# Substitutions at an antibody–aminotransferase interface

The target is the aminotransferase class I/class II large domain-containing protein from a Verrucomicrobiota bacterium.

Target sequence: MRNLPFYRANFKEIIRLREQVASALASVGFVVLPSQTNFLLVKPPRLVARTWQRKLREHNVLVRWFSDSRVKDYLRITIGSEKEMGALMRTVKAILKR

Starting antibody Fv, numbered sequentially along each chain: VH: QVQLQESGPGLVAPSQSLSITCTVSGFSLTSYIVNWVRQPPGKGLEWLGMIREDGSTNYNSALKSRLSISKDNSKSQVFLKMNSLHTDDTARYYCARRDYDSGFYWGQGTTLTVSS VL: DIVLTQSPASLSASVGETVTITCRASGNAFELLAWYQQKQGKSPQLLVYYADNLEDGVPSRFSGSGSGTQYSLKINSLQPEDFGSYYCQHYDAKSVTFGGGTKLEIK

The predicted pose of the binder on its target:
Amino acid sequence: MRNLPFYRANFKEIIRLREQVASALASVGFVVLPSQTNFLLVKPPRLVARTWQRKLREHNVLVRWFSDSRVKDYLRITIGSEKEMGALMRTVKAILKR
Amino acid sequence: QVQLQESGPGLVAPSQSLSITCTVSGFSLTSYIVNWVRQPPGKGLEWLGMIREDGSTNYNSALKSRLSISKDNSKSQVFLKMNSLHTDDTARYYCARRDYDSGFYWGQGTTLTVSS
Amino acid sequence: DIVLTQSPASLSASVGETVTITCRASGNAFELLAWYQQKQGKSPQLLVYYADNLEDGVPSRFSGSGSGTQYSLKINSLQPEDFGSYYCQHYDAKSVTFGGGTKLEIK
């Protein structure tokens, strides 16, 4: 029989991490849309979103970009583990450095 | 060249209000966040609050009921108001520009003494 | 929301020694952590941002490191001009937090 408290703890951790990542991205200049899901829609600073996706992919950080004109300025970032979000933020700061 | 300069009354009696002005040059208040920080004599740094490019604010929760930050973009001035002063509010008060891609650039600070 | 616990509160060291100051965050700071030096009577000056990026003009004997909840500032080969106070800082979208500070005295 599955342990229900274990599954509830995982969902709470994802929500907490989503809020922390959203605040971290906003603090370095991203526009972060409100989210009730396991992903964030963000508008990155300085470079267009497609260029950000390419630079992130070069560091094995996979985010989604859409060519639709309504959302082409945004990236979709799935909330993963704390280690994965740490890698995301480390790569973001490297791209912003220069 | 980026500069921030604080000016204030220097000495204020308890229970009165503080008003400090931060005058900036070398950058636009519509493009950067400005923070207020204070430092009591011999003690550490305490964040008071910030005002964003669009005029929205956030405050230190312990002081929020007594604080107000505003600005005038056309005059390049940021204002800190604090009500109901007591002697523990004696400190050096700084304004600082926050850079999204580095850290704070600080003014020289201005000293406030709260004393009878 | 994040609390920074900085240690030690004070430190004495000789010229030429290497010292390390630590800063522990109550939650993941995501390397959004800066270090400042403050000499007596002066404003704080930025040394390190994003945990490990040295500000232009800061001597290379200064270095920052860390991730998650644990961060450090290292000063190699102390010089007489390095005495003063050091502060770590974290910020997020809505707040800024400082560590309690470390007073460094050179013997």

All structures and binding outcomes described here are computed, and none comes from an experiment.

## VH position 98 and target Ser27

The first variant, VH R98D/VL D92S, is predicted to be strongly deleterious relative to the starting design, which remains the parent. VH Arg98, in CDR-H3, lies against target Ser27 and hydrogen bonds to its backbone, while VL Asp92 only grazes target Ser23 and Ser27. A short, acidic aspartate probably cannot replace arginine as a hydrogen-bond donor, but the variant has no reliable modelled complex in which to check this.

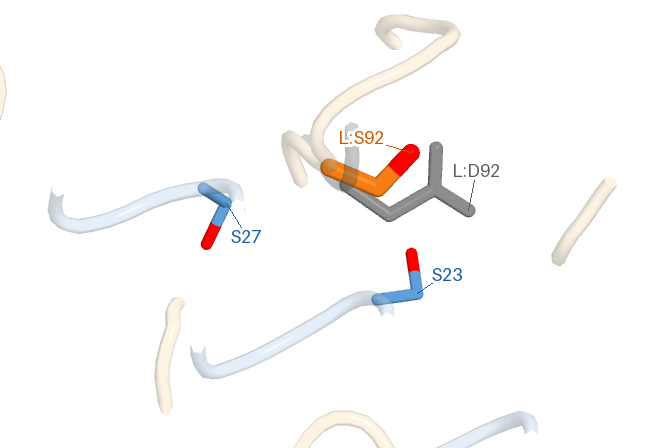
VL D92S beside target Ser23 and Ser27, with the old side chain in gray, the new one in orange and target residues in blue. Here and below, any dashes link polar atoms that lie close in one sampled model; the text counts only contacts that most of the models share.

With VH R98F/VL N53D, predicted binding is again greatly reduced. Phenylalanine has no side-chain donor for the target Ser27 backbone, and aspartate adds a charge where VL Asn53 rests on target Lys97. The antibody's placement is uncertain, and the two effects cannot be separated.

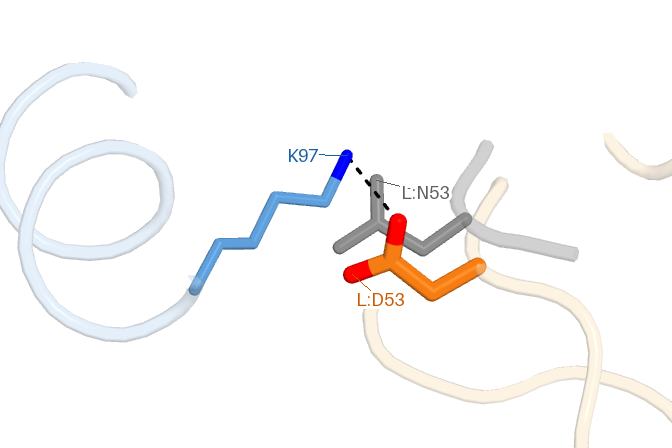
VL N53D next to target Lys97.

VH R98L/D101W is predicted to weaken binding. VH Trp101 reaches target Leu96, whereas the aspartate only brushed target Arg46. VH Leu98, however, makes no consistent contact, and CDR-L3 loosens too: VL Tyr91 stops packing against target Ser27, and VL Ala93 loses its packing and backbone hydrogen bond with target Ser23. The new hydrophobic contact apparently does not repay these losses.

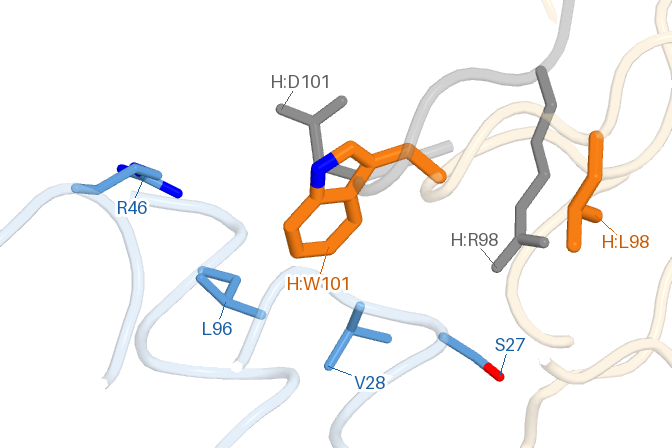
VH R98L/D101W with target Ser27, Val28, Arg46 and Leu96.

## VL position 30 and the target helices

VH R98T/VL F30V is predicted to be highly damaging. In the parent, the ring of VL Phe30 in CDR-L1 spans target Gln20, Ala24, Met85, Gly86 and Met89, all in helices. Valine probably covers too little of this surface, and threonine may be too short to reach target Ser27, though the variant cannot be placed with confidence.

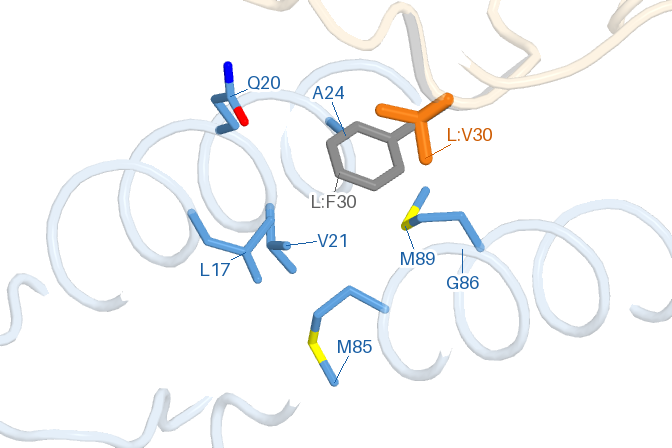
VL F30V, overlaid on the parent's pose, among target Leu17, Gln20, Val21, Ala24, Met85, Gly86 and Met89.

VL F30V/N53D is also predicted to diminish binding sharply. No dependable complex emerges even with VH Arg98 intact, so VL changes alone can disrupt the modelled interface. Removing the ring from the helical surface is a plausible cause, but the aspartate near target Lys97 may contribute.

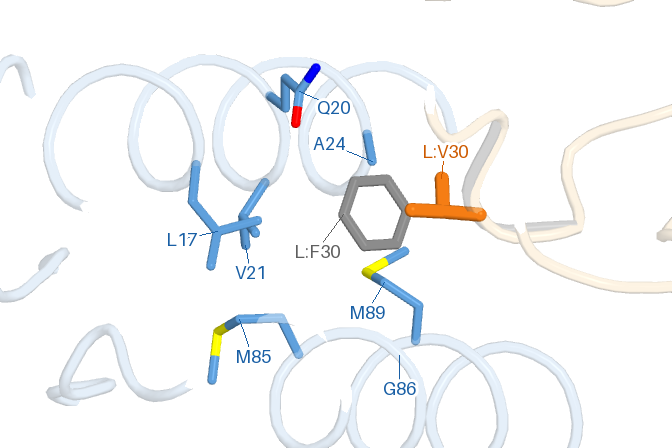
VL F30V from this variant, superimposed on the parent's pose near target Gln20, Ala24, Met85 and Met89.

VH R98Y/VL F30W is predicted to be beneficial and becomes the parent. VL Trp30 keeps the phenylalanine's contacts, extends to target Leu17 and Val21, and hydrogen bonds to target Gln20. An indole offers both a broader nonpolar face and an NH donor, which seems to suit this largely hydrophobic patch with a polar edge. VH Tyr98 preserves the hydrogen bond to the target Ser27 backbone, although VL Tyr91 loses its packing there. Either substitution, or both, could supply the gain.

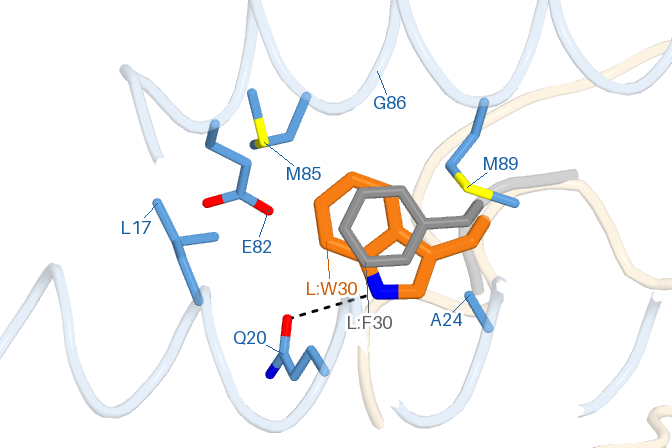
VL F30W with target Leu17, Gln20, Ala24, Glu82, Met85, Gly86 and Met89.

## Around CDR-L2 and the target lysines

Against this new parent, VH Y98F/VL N53D is predicted to be strongly deleterious. VL Asp53 stays against target Lys97 and adds a salt bridge to it. Without the hydroxyl, though, VH Phe98 loses the hydrogen bond to target Ser27 and hardly meets it, and VL Trp30 loses its bond to target Gln20. Together with the earlier variants, this suggests that VH position 98 needs a donor with a long reach.

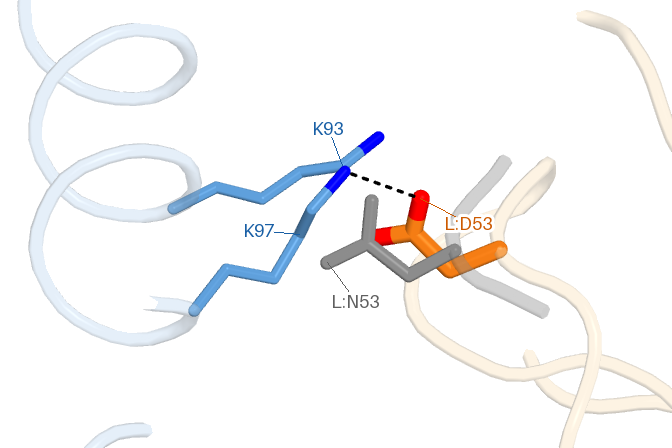
VL N53D near target Lys93 and Lys97.

Predicted binding is greatly reduced by VL W30Y/Y50E. In the parent, VL Tyr50 lies against target Val28 and Lys93 and makes a backbone hydrogen bond to the lysine. Glutamate could in principle pair with that lysine, but it gives up the aromatic surface, while tyrosine at VL position 30 is smaller than the indole. Lost packing is a likely explanation, although the variant's binding mode is unresolved.

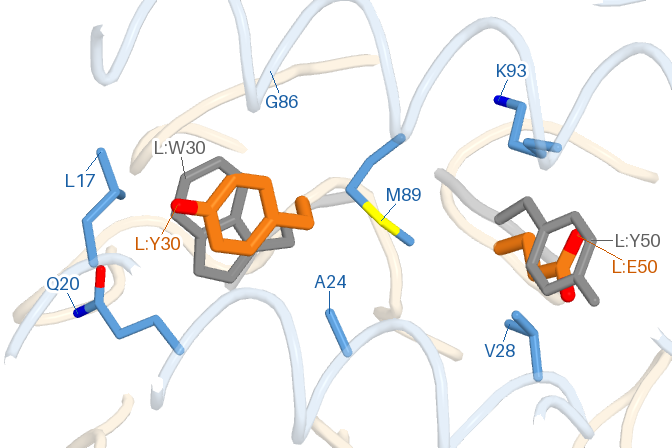
VL W30Y/Y50E with target Leu17, Gln20, Ala24, Val28, Gly86, Met89 and Lys93.

VL L32M/Y49D is predicted to weaken binding severely. VL Leu32 contacts target Ala24 in the parent, whereas the framework residue VL Tyr49 has no persistent target contact. The variant gives no trustworthy complex, so contacts do not explain the result. A charge at VL position 49 might disturb the support beneath the loops, or methionine might fit less well than leucine.

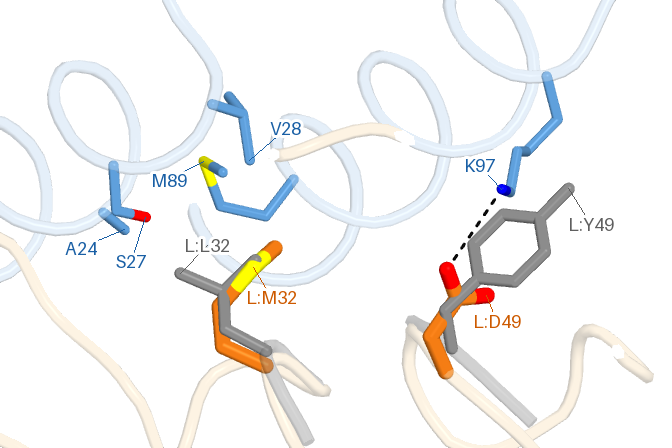
VL L32M/Y49D with target Ala24, Ser27, Val28, Met89 and Lys97.

VL Y50W/Y91N is predicted to strengthen binding, and both substitutions are carried forward. VL Trp50 retains contact with target Val28 and Lys93 and adds target Leu96 and Lys97. New hydrogen bonds join the VL Trp30 backbone to target Lys93 and VL Asn53 to target Lys97, while the salt bridge from VL Asp52 to target Lys93 is lost.

VL position 91 only skims target Ser27 before and after, so the tryptophan is the likelier contributor. Lysines have long hydrocarbon stems, which can pack against an indole much as valine and leucine do.

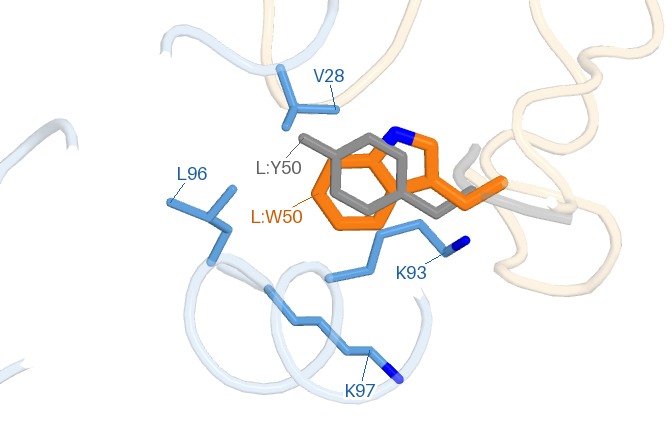
VL Y50W with target Val28, Lys93, Leu96 and Lys97.

## CDR-L1 and the CDR3 loops

VL E31Y/A93S is predicted to be advantageous and becomes the parent. VL position 31 trades a salt bridge with target Lys93 for aromatic packing against target Met89, Arg90 and Lys93, and VL Asp52 resumes pairing with that lysine. Where VL Ala93 made only glancing contact, serine rests against target Ser23, hydrogen bonds to it, and makes backbone bonds to target Ser23 and Ser27.

The surrounding network shifts as well. VL Trp50 and Asp92 gain backbone bonds to target Lys93 and Ser27, respectively, while VL Trp30 and Asn53 lose their bonds to the lysines. Both substitutions plausibly help, one through packing and the other by matching a small polar side chain to a polar surface.

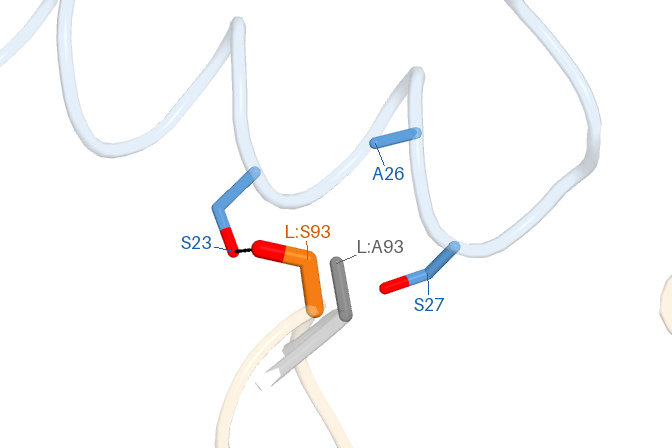
VL A93S beside target Ser23, Ala26 and Ser27.

VH Y100S/VL W30Q is predicted to be highly damaging. It removes two rings: VH Tyr100, which covers target Ser27, Val28 and Gly29, and VL Trp30, which spans the helical patch. The resulting complex is uncertain. Glutamine can still donate a hydrogen bond, but probably cannot replace the indole's nonpolar bulk.

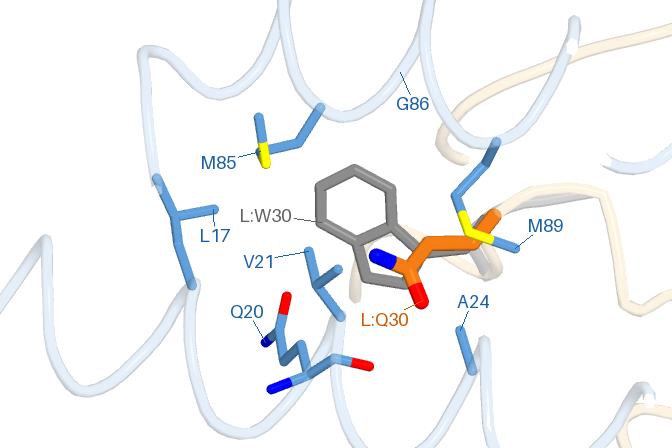
VL W30Q, laid onto the parent's pose, among target Leu17, Gln20, Val21, Ala24, Met85, Gly86 and Met89.

## CDR-L2 and the edges of the interface

With VL W50Y/N53W, predicted binding is reduced. VL Tyr50 keeps target Val28 and Lys93 but loses target Leu96 and the backbone bond to the lysine. VL Trp53 covers target Lys93, Leu96 and Lys97, where asparagine met only the last. The pair still reaches the same target residues, which suggests that the placement of the indole matters beyond simple coverage.

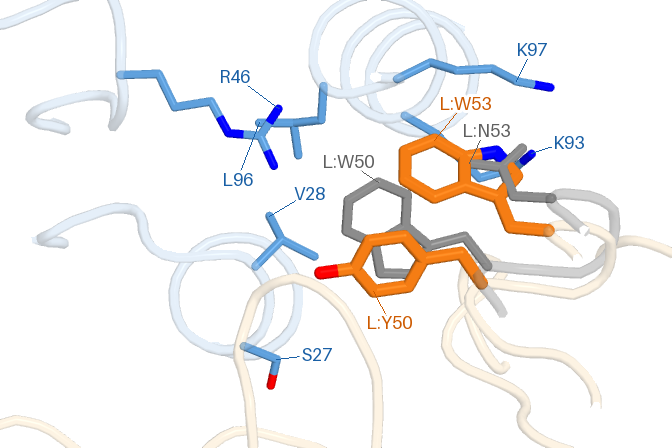
VL W50Y/N53W with target Ser27, Val28, Arg46, Lys93, Leu96 and Lys97.

VL D52A/N91S is predicted to diminish binding. Alanine removes the salt bridge to target Lys93, while VL position 91 stays marginal to target Ser27. VL Trp50 exchanges target Leu96 for Met89, and both it and VL Asp92 lose their backbone bonds. New hydrogen bonds from VL Tyr31 to target Arg90 and from VL Asn53 to target Lys93 apparently do not compensate.

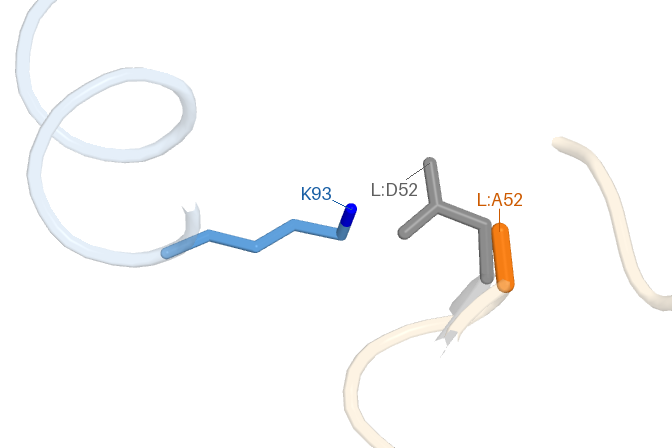
VL D52A next to target Lys93.

VH Y100R/VL N53Y is predicted to be roughly neutral, so the parent is kept. VH Arg100 retains packing against target Val28, gives up that against Ser27 and Gly29, and hydrogen bonds to the target Ala26 backbone. VL Tyr53 adds target Lys93 to the existing Lys97 contact, but VL Asp92 and Ser93 lose their backbone bonds to target Ser27. Gains and losses seem to cancel.

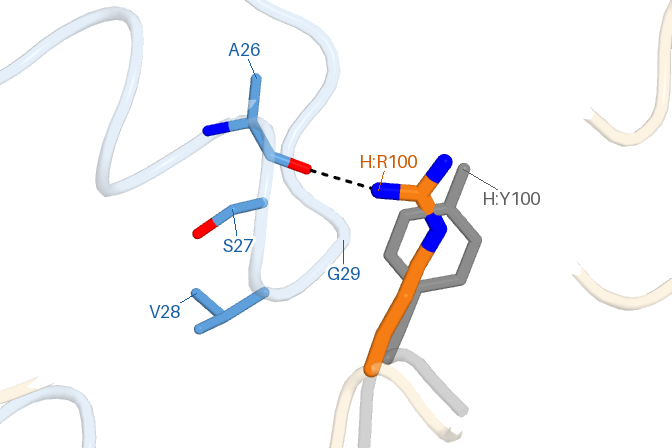
VH Y100R with target Ala26, Ser27, Val28 and Gly29.

VL N28H/D92Y is predicted to be deleterious. Both substitutions exchange a hydrogen bond for packing: VL His28 touches target Glu82 without the asparagine's bond, and VL Tyr92 lies on target Ser23 and Ala24 without the backbone bond to Ser27. Elsewhere, VL Tyr31 and Trp50 each lose an interaction with target Lys93, amid other rearrangements. The added rings seem a poor trade for these polar contacts.

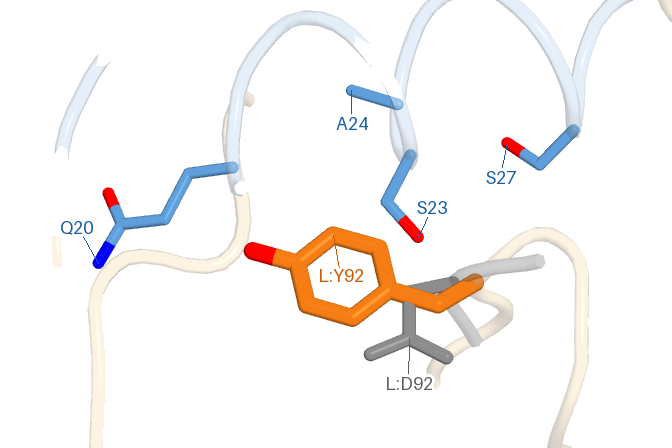
VL D92Y with target Gln20, Ser23, Ala24 and Ser27.

## The interface as a whole

The best design carries VH R98Y and VL F30W/E31Y/Y50W/Y91N/A93S. Its predicted binding is greatly improved over the start, and its interface is modelled with confidence.

Final sequence: VH: QVQLQESGPGLVAPSQSLSITCTVSGFSLTSYIVNWVRQPPGKGLEWLGMIREDGSTNYNSALKSRLSISKDNSKSQVFLKMNSLHTDDTARYYCARYDYDSGFYWGQGTTLTVSS VL: DIVLTQSPASLSASVGETVTITCRASGNAWYLLAWYQQKQGKSPQLLVYWADNLEDGVPSRFSGSGSGTQYSLKINSLQPEDFGSYYCQHNDSKSVTFGGGTKLEIK

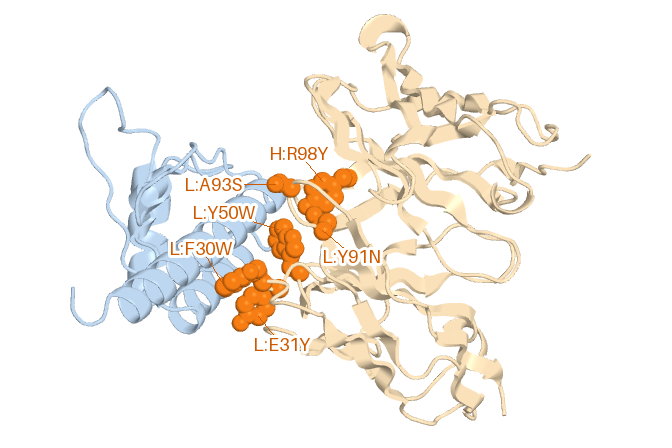
The final complex, with the target in pale blue, the antibody in pale orange and the side chains that differ from the start as orange spheres.

Because substitutions come in pairs, preferences at single positions are inferences. The predictions favor large aromatics against the target helices: VL Trp30 on the patch around target Gln20, Ala24 and Met89, VL Trp50 against target Val28, Lys93 and Leu96, and VL Tyr31 along target Met89, Arg90 and Lys93.

Around these rings, they favor well-placed polar groups. VH position 98 suits a long donor, tyrosine or arginine, for the target Ser27 backbone. VL Asp92 and Ser93 bond to the target serines, VL Asn28 to target Glu82, and VL Asp52 pairs with target Lys93. VH Tyr100 covers target Ser27 to Gly29, although arginine is tolerated there alongside VL N53Y.

The predictions disfavor shrinking VL position 30, placing short or nonpolar side chains at VH position 98, and exchanging the hydrogen bonds at VL positions 28 and 92 for bulk. They also caution against adding acids merely because the target offers lysines: every variant with a new acid at VL position 49, 50 or 53 is predicted to bind much more weakly, even when a salt bridge forms.